Mutations in a nanobody designed against OmpA

The target was the cell envelope biogenesis protein OmpA from Gammaproteobacteria, and the sequence used may be one domain of it.

Target sequence: MKFQKTLLAVAMVGTLTGCTMTQNQKTAVGAGVGAVVGGVLGHQVNDKNGRYVGAVLGALAGAAIGRYMTQQQQELEKVLASSGINVTRVDDATIKLNLPESITFAVDKSNLNPAVYPSLNQIAAVLNKYPKTAVHVLGFTDSTGSDEYNMGLSQRRAQAAASYLASQGVVQGRLAVRGYGEGYPIADNGTASGRAQNRRAEIYIRAIEKGNEQAAYNPIY

Starting nanobody (VHH): QVQLVETGGGLVQAGGSLRLSCATSGFSSSDIPMGWYRQAPGKERELVASIFTSGGTHYADSVKGRFTISRDNAKNTISLEMNSLKPDDTAVYYCNIRPPIISRNSNWGQGTQVTVSS

The two are predicted to dock like this:
């Protein structure tokens, strides 16, 4: 685990001084990192209604969103072509990456499988090139084990993936992290193949729109 | 462009039956997990039935044994057969992909009202 923290510092300085300093941006930077900038992940800054308050490194006019996301999607598809990570465009503002457990995490654990590092490095590089997005990192399990165990496991897995992206220069305030446990299956838990599909992390990349910047941080599910 | 159009709701007596239909366009519903959801006034929208790409199904405990989800791939439609209806089943019913995504352009249809009188 030799990827350095130095990439984090450059992006954060430019963003804070160059952007409109909204109450949400100040809150996200100040509270989200605690005592260490870029070192604390899963520590969420929330508004008075409990919603996550994310960093805004930039925003897009509505008419520009489709092209911006299409360019990003094309780069992700190219760099992830042989990775086992599926890239899906889910609307004009949103790209989904599906990260199966088998390639992403050590068996039955929350630590990353080292074989996934090259793919996460490429994802981070594209995220750094396209900074006008919120990045949701979501964890999921199959239905085996208790709900409490699966919530904990899924949260730790999402946290591990998000922490790695941050270590590769993705601004921590762009990362919204959540475990969903077993409650959101995408396949039949009654079959081994369906359980394998449900055991996953998902990364959603959502464009930040001018005049509605925090909507990009609204929950995916 | 993704569109979801729900039909088949109405007023029915307790113990009665209804069949809901969901016409989908802008994607192939055979290639993605689909679900029926419902929302009673003042409550959160909840999933009641799922159909996976394999054809496997799952139901919420509150409707298990009474509701049946099915898919017609040739017509790109998803159906919900509802039997032994109870007043607690009163809600607006929606179809969507599973899990649904909150998007900049809403994927939710208008839904179809089901009202079960006692």
């Amino acid at each position: 685990m030799k990827f350095q923290k130095t990439l984090l510092a450059v992006a954060m300085v430019g963003t804070l001084t160059g952007c409109t300093m909204t109450q949400n941006q100040k809150t996200a930077v100040g509270a989200g990192v605690g005592a260490v900038v870029g070192g604390v992940l899963g520590h969420q800054v929330n508004d008075k209604n409990g919603r996550y308050v994310g960093a805004v490194l930039g925003a897009l006019a509505g008419a520009a969103i489709g092209r911006y996301m299409t360019q990003q999607q094309q780069e992700l598809e190219k760099v992830l072509a042989s990775s086992g990570i599926n890239v899906t465009r889910v609307d004009d503002a949103t790209i989904k990456l599906n990260l199966p457990e088998s390639i992403t995490f050590a068996v039955d654990k929350s630590n990353l499988n080292p074989a996934v590092y090259p793919s996460l490095n490429q994802i981070a590089a594209v995220l750094n090139k396209y900074p006008k997005t919120a990045v949701h990192v979501l964890g999921f399990t199959d239905s085996t084990g208790s709900d409490e165990y699966n919530m904990g496991l899924s949260q730790r897995r999402a946290q591990a993936a998000a922490s790695y992206l941050a270590s590769q220069g993705v601004v921590q305030g762009r990362l919204a992290v959540r475990g969903y446990g077993e409650g959101y299956p995408i396949a039949d838990n009654g079959t081994a193949s369906g359980r394998a599909q449900n055991r996953r992390a998902e990364i959603y990349i959502r464009a930040i729109e001018k005049g509605n910047e925090q909507a990009a941080y609204n929950p995916i599910y | 462009q993704v569109q979801l159009v729900e039909t088949g709701g109405g007023l029915v007596q307790a113990g009665g039956s209804l069949r809901l239909s969901c016409a989908t366009s802008g994607f192939s519903s055979s290639d993605i997990p689909m679900g029926w959801y419902r929302q009673a006034p003042g409550k959160e929208r909840e999933l009641v039935a799922s159909i996976f790409t394999s054809g496997g199904t799952h139901y919420a405990d509150s409707v298990k044994g009474r509701f049946t989800i099915s898919r017609d791939n040739a017509k790109n439609t998803i159906s919900l057969e509802m039997n032994s209806l109870k007043p607690d089943d009163t809600a607006v019913y929606y179809c969507n992909i599973r899990p649904p995504i909150i998007s900049r352009n809403s994927n939710w249809g208008q839904g179809t009202q089901v009202t079960v009188s006692s």

The site included the target's mostly strand segment Asn86 to Asp92, the loop Tyr184 to Asp188, helical Gln197, strand residues Tyr204 and Arg206, and the tail Asn218 to Tyr221. Numbering is sequential along each chain and follows no antibody scheme. All structures and outcomes here were predicted by a structural model and, though plausible, have not been verified by measurement. Each mutant was made from and compared with the current lead, initially the starting nanobody.

1. Summary line: T53I/I102D and predicted binding to the target. Direction: downward. The mutations made a CDR2 position more hydrophobic and put a negative charge in CDR3. Neither the starting nanobody nor the mutant could be placed reliably on the target, so contacts offered no explanation.

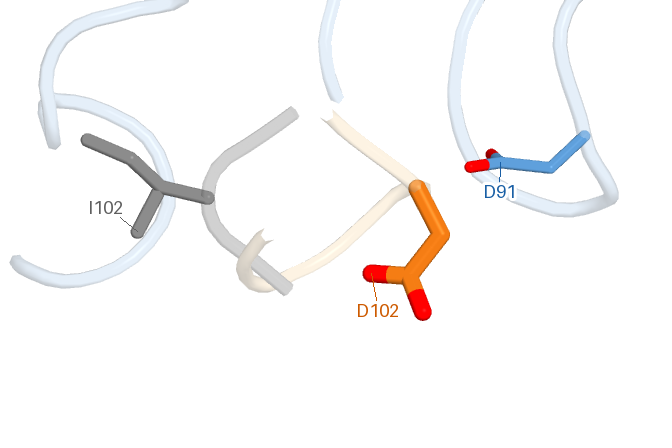
I102D near target Asp91, with the old side chain in gray, the new one in orange and the target in blue. The close-ups each come from a single predicted structure, whose polar contacts are dashed; the text follows the consensus of the predictions, so the two can differ.

2. I102T/R104F made predicted binding weaker. In CDR3, a hydrophobic residue became polar and a positive one became aromatic. The binding geometry remained uncertain, and the two effects could not be separated.

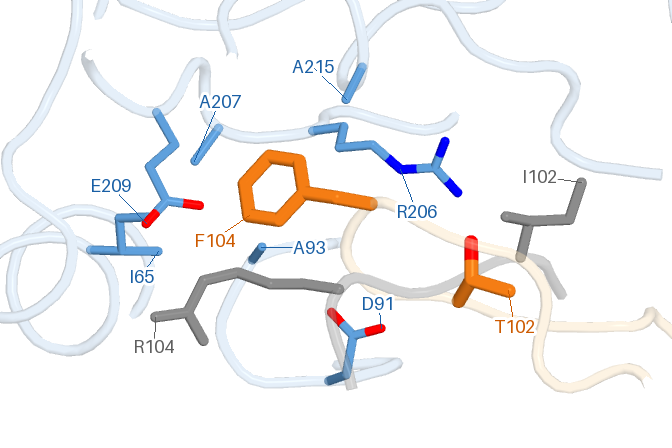
I102T/R104F with target residues including Asp91, Ala93, Arg206 and Glu209.

3. Where I32Y was made, the binder's modelled affinity was roughly preserved. The larger CDR1 side chain found no consistent partner on the target, in keeping with the neutral result. It was not carried forward.

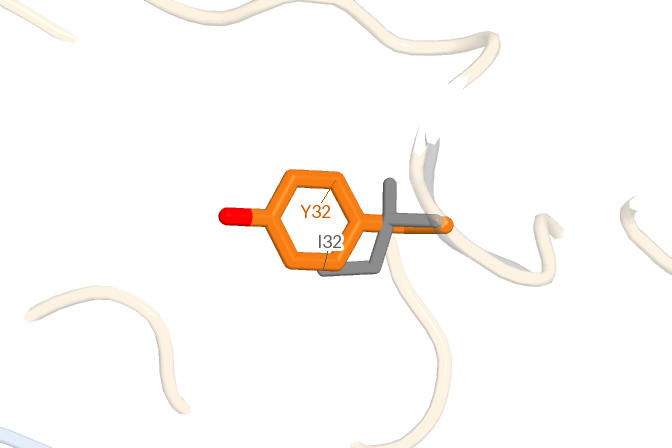
I32Y, with no target residue close enough to be drawn.

4. Applied to the current lead, S29F favored binding in the model and was kept. The binder now had a defined placement, although Phe29 in CDR1 made no lasting contact with the target. An effect on loop shape was possible, but direct contacts did not explain the gain.

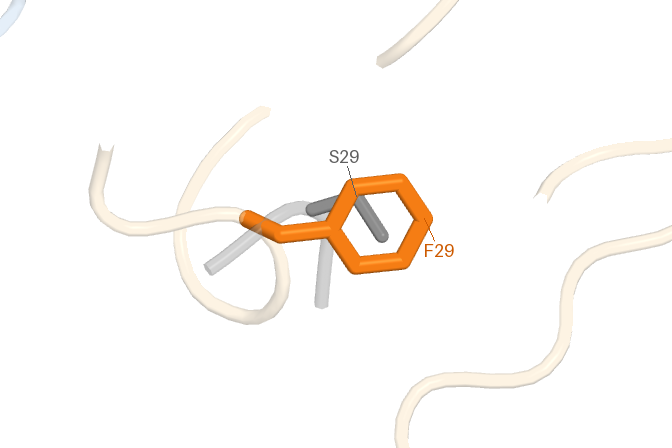
S29F, with no target residue within drawing distance.

5. P99F/I101K, applied to this binder, yielded a far looser predicted binder. In the lead's CDR3, Pro99 lay against target Tyr184 and Tyr221, and Ile101 against target Ile220 and Tyr221. The mutant lost its defined placement, and either mutation could have disturbed this largely hydrophobic patch.

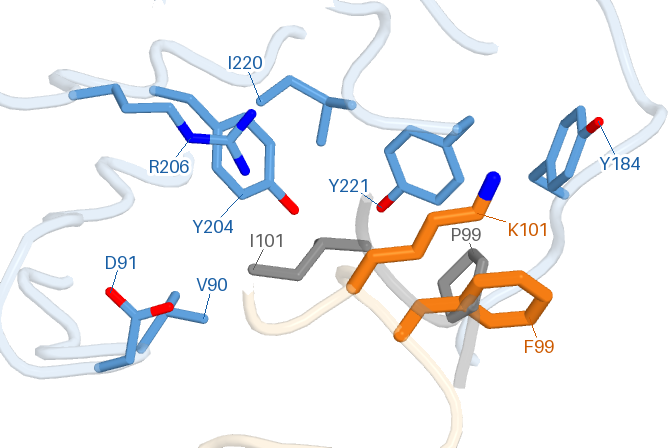
P99F/I101K with target residues including Tyr184, Ile220 and Tyr221.

6. Summary line: I101K alone and predicted binding. Direction: downward. A flexible, charged side chain replaced the isoleucine resting on target Ile220 and Tyr221, and the complex became uncertain. In this lead, lysine apparently made a poor substitute for that nonpolar packing.

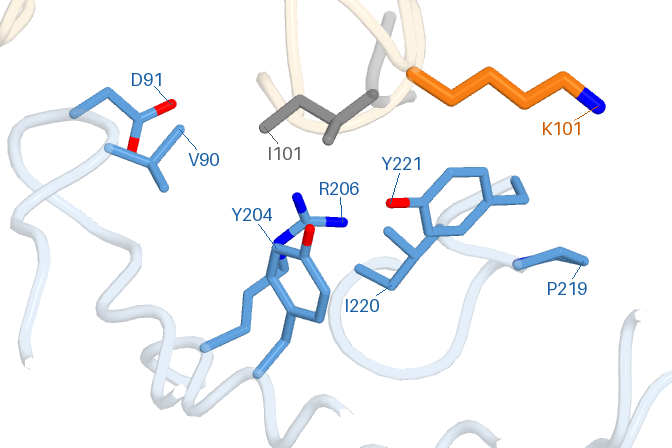
I101K with target residues including Arg206, Ile220 and Tyr221.

7. P99F alone made computed binding much weaker. Binder Pro99 had nestled against target Tyr184 and Tyr221, whereas the mutant had no reliable placement. This version of CDR3 may have needed proline's rigidity or lacked room for a phenyl ring.

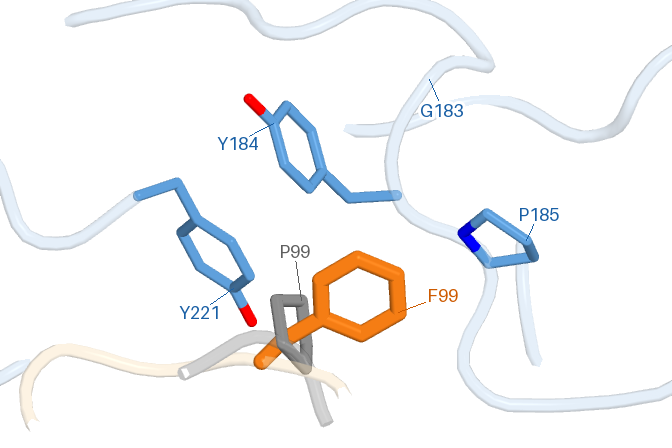
P99F with target Gly183, Tyr184, Pro185 and Tyr221.

8. Where I101K/S106K was made, predicted affinity climbed, and both mutations were kept. Binder Lys101 retained the packing against target Ile220 and Tyr221 and added a hydrogen bond to the Tyr221 backbone. The binder shifted, bringing its Ser28 against target Thr88 and Arg89 and its Asp31 against Thr88. Its Pro99 left target Tyr184, and its Ile102 lost a backbone hydrogen bond with target Ile220. Since I101K alone had scored below the same lead, S106K evidently made the difference, perhaps indirectly, as position 106 had no stable target contact before or after.

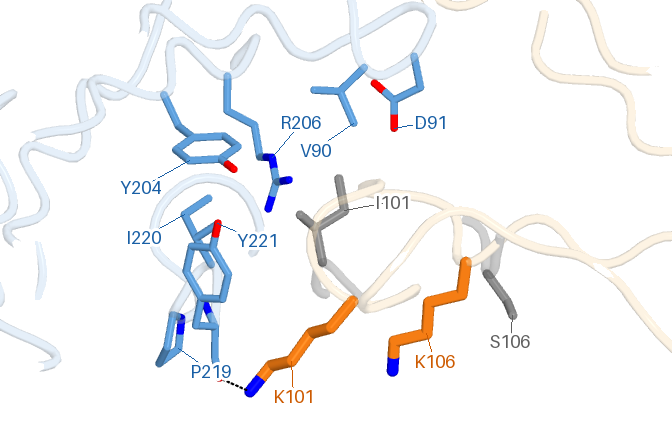
I101K/S106K with target residues including Asp91, Arg206, Ile220 and Tyr221.

9. Applied to the current lead, T53I favored modelled binding and was retained. Thr53 in CDR2 had only grazed target Ile186 and Gln197. Ile53 packed against Ile186 and formed a backbone-to-backbone hydrogen bond with it, suggesting that the hydrophobic pairing drew the loops together. Binder Asp31 also gained a hydrogen bond to target Thr88, and binder Phe52 reached target Pro185, while binder Ser28 stopped packing against target Arg89.

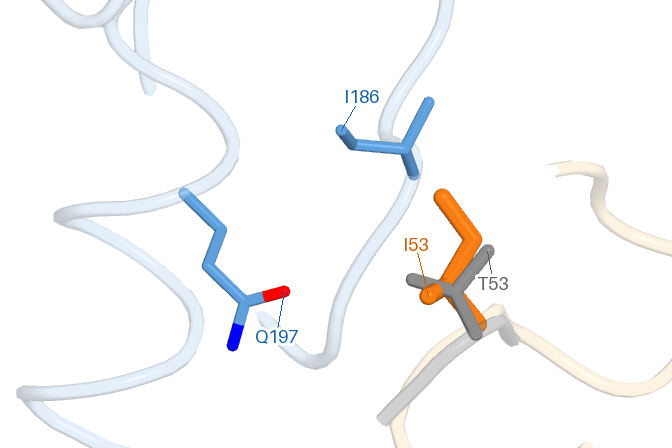
T53I with target Ile186 and Gln197.

10. I32Y, applied to this binder, yielded a much looser binder in the model. The lead's Ile32 sat against target Thr88 and Val90, and with tyrosine there the placement became unreliable. A ring tolerated in the starting nanobody was probably too bulky once CDR1 lay along the target strand.

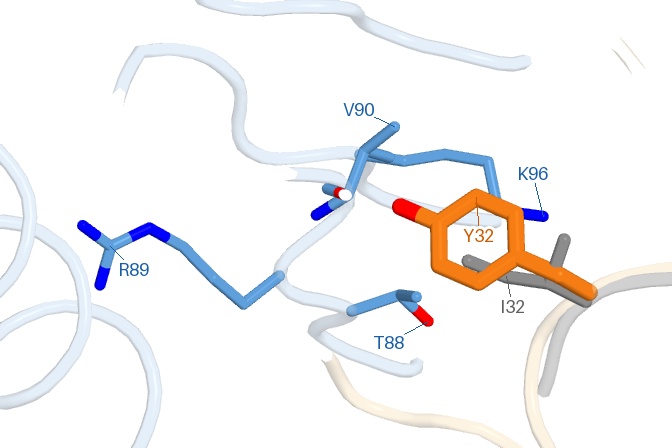
I32Y with target Thr88, Arg89, Val90 and Lys96.

11. Summary line: F52I and predicted binding. Direction: sharply downward. Phe52 in CDR2 had covered target Pro185, Ile186, Ala187 and Asp188, and the mutant gave no dependable complex. Hydrophobicity alone seemed insufficient, perhaps because a branched side chain could not span the loop as a flat ring did.

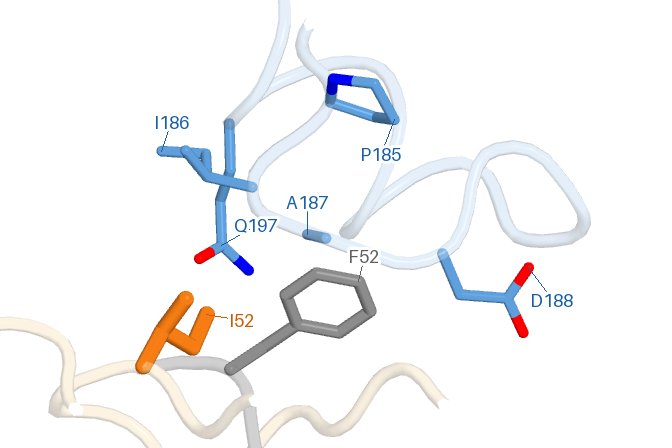
F52I with target Pro185 to Asp188 and Gln197.

12. S28I/S103G made computed binding far weaker. Ser28 in CDR1 had touched target Thr88 and hydrogen-bonded to the Arg89 backbone, while Ser103 in CDR3 had hydrogen-bonded to target Asp91. The mutant could not be placed with confidence. Loss of the hydroxyls was a plausible cause, but neither mutation was tested alone.

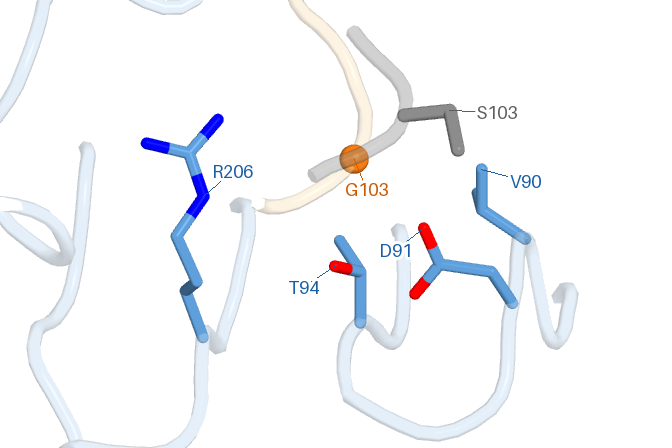
S103G with target Val90, Asp91, Thr94 and Arg206.

13. Where R104G was made, predicted affinity fell steeply. Arg104 in CDR3 had formed a salt bridge with target Glu209, leaned on target Ala93 and hydrogen-bonded through its backbone to target Asp91. Glycine removed the charged side chain and probably loosened the loop, which would account for the mutant's uncertain placement.

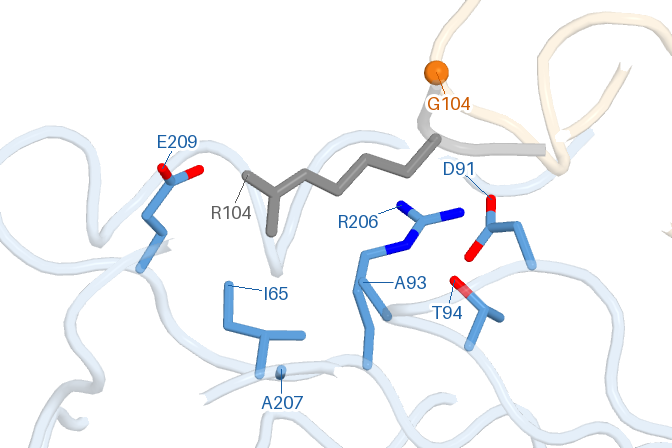
R104G with target residues including Asp91, Ala93 and Glu209.

14. Applied to the current lead, I53M was about binding-neutral in the model and was not kept. Binder Met53 only brushed target Ile186 and lacked isoleucine's backbone hydrogen bond. The bond from binder Asp31 to target Thr88 and the packing of binder Phe52 against target Pro185 also disappeared. The contacts did not explain why these losses cost so little.

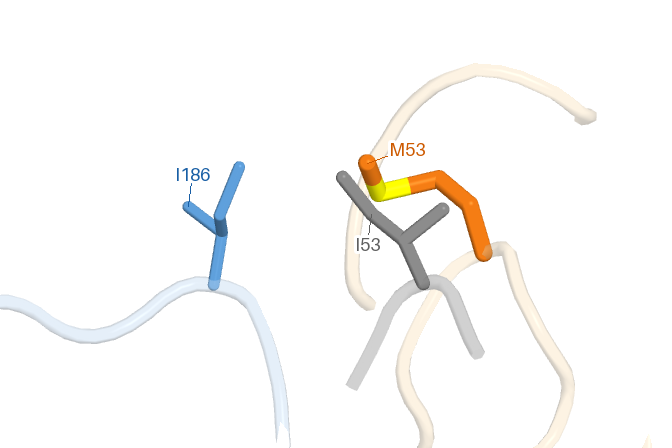
I53M with target Ile186.

15. S28Q, applied to this binder, yielded a looser predicted binder. Gln28 kept serine's contacts with target Thr88 and Arg89, and added packing against Arg89 and a hydrogen bond to target Gln73. Binder Ile102 meanwhile traded target Ile220 for Tyr204. That exchange, or the cost of ordering a long side chain, may have outweighed the additions.

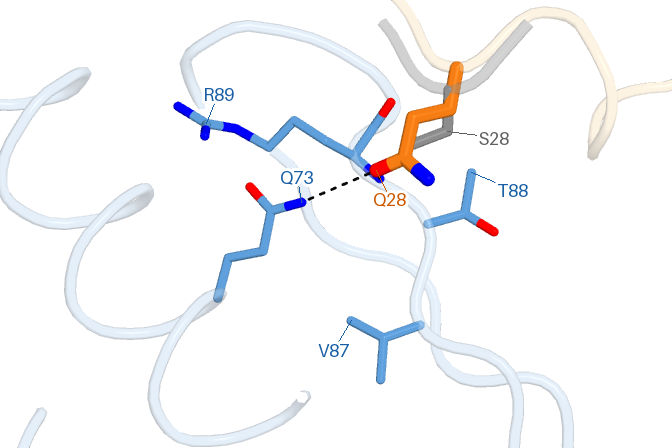
S28Q with target Gln73, Val87, Thr88 and Arg89.

16. Summary line: P99F and predicted binding. Direction: upward, and the mutation was kept. Binder Pro99 now touched only target Tyr221, whereas Phe99 reached Tyr184 too, and neighboring Pro100 gained target Val90, Tyr204 and Ile220. In exchange, binder Ile53 and Ile102 lost their packing against target Ile186 and Val90 respectively, and binder Lys101 lost its hydrogen bond to target Tyr221. The contrast with mutant 7 suggested that the intervening mutations and shift had made room for the ring.

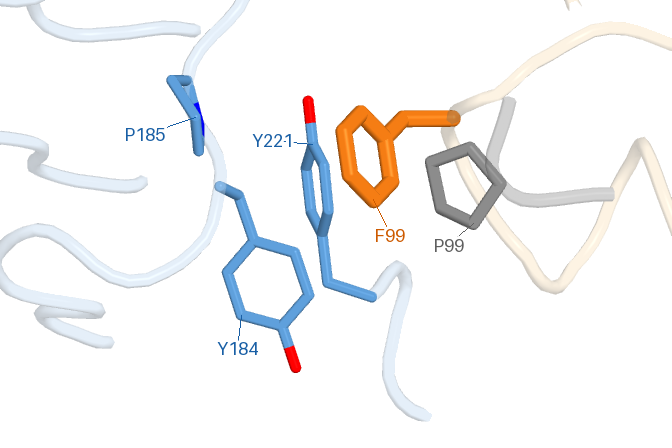
P99F with target Tyr184, Pro185 and Tyr221.

17. I32Y made modelled binding far weaker. Tyrosine only skimmed target Thr88 and Val90, where isoleucine had packed. Binder Val2, Phe27 and Ser28 lost their packing against target Asp91, Val90 and Thr88 respectively, as though the ring had levered the binder off the strand. New contacts from binder Ile53 to target Ile186 and Gln197, and a hydrogen bond from binder Ser54 to the target Asp188 backbone, did not compensate.

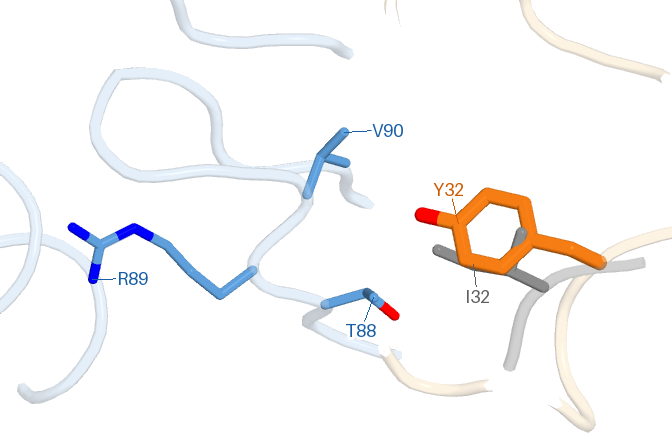
I32Y with target Thr88, Arg89 and Val90.

18. Where S28T/S54G was made, predicted affinity climbed, and both were kept. Binder Thr28 preserved serine's packing against target Thr88 and its hydrogen bonds to the Arg89 backbone. In CDR2, Gly54 gave up glancing contacts with target Ala187 and Gln197, while adjacent Ile53 settled against target Ile186 and Gln197. Glycine may have let the loop sit closer, but the two mutations were not separated.

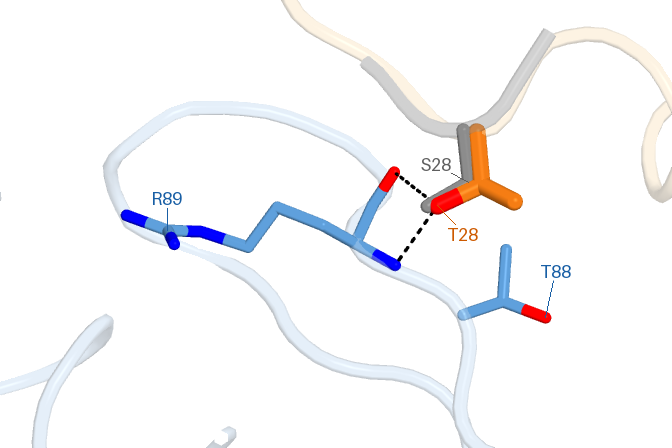
S28T with target Thr88 and Arg89.

The best design was mutant 18, carrying S28T/S29F/T53I/S54G/P99F/I101K/S106K. It was predicted to bind far better than the start, with a confidently modelled interface.

Final sequence: QVQLVETGGGLVQAGGSLRLSCATSGFTFSDIPMGWYRQAPGKERELVASIFIGGGTHYADSVKGRFTISRDNAKNTISLEMNSLKPDDTAVYYCNIRFPKISRNKNWGQGTQVTVSS

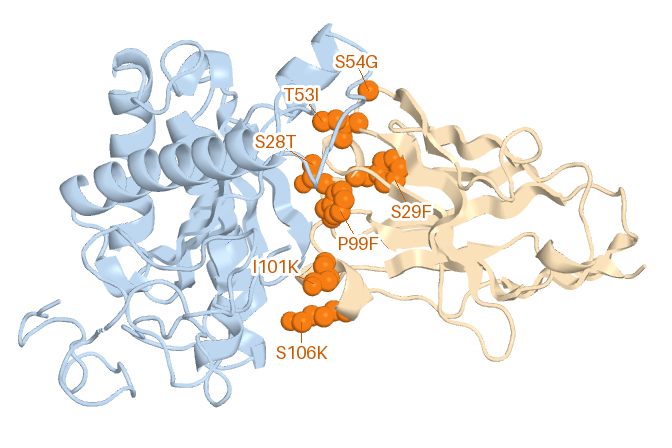
The final complex, with the target in pale blue, the binder in pale orange and side chains that differ from the start as orange spheres.

The predictions favored a binder that held three parts of the target. Along the Thr88 to Asp91 strand, they favored a small hydroxyl residue at binder position 28 and isoleucine at 32, supported by hydrogen bonds from binder Asp31 and Ser103. On the Pro185 to Asp188 loop, they favored an aromatic ring at binder position 52 and a hydrophobic side chain at 53, either isoleucine or methionine. Around target Tyr184, Ile220 and Tyr221, they favored packing by binder Phe99, Pro100, Lys101 and Ile102, with backbone hydrogen bonds to the tail.

Context mattered: Lys101 was favored only alongside Lys106, although the latter ended up near the like-charged target Arg206, and Phe99 only after the binder had shifted. The predictions argued against tyrosine at 32 once CDR1 was seated, glutamine at 28, isoleucine at 52 and removing the hydroxyls at 28 and 103 together. They also disfavored glycine at 104, though binder Arg104 was not among the final contacts.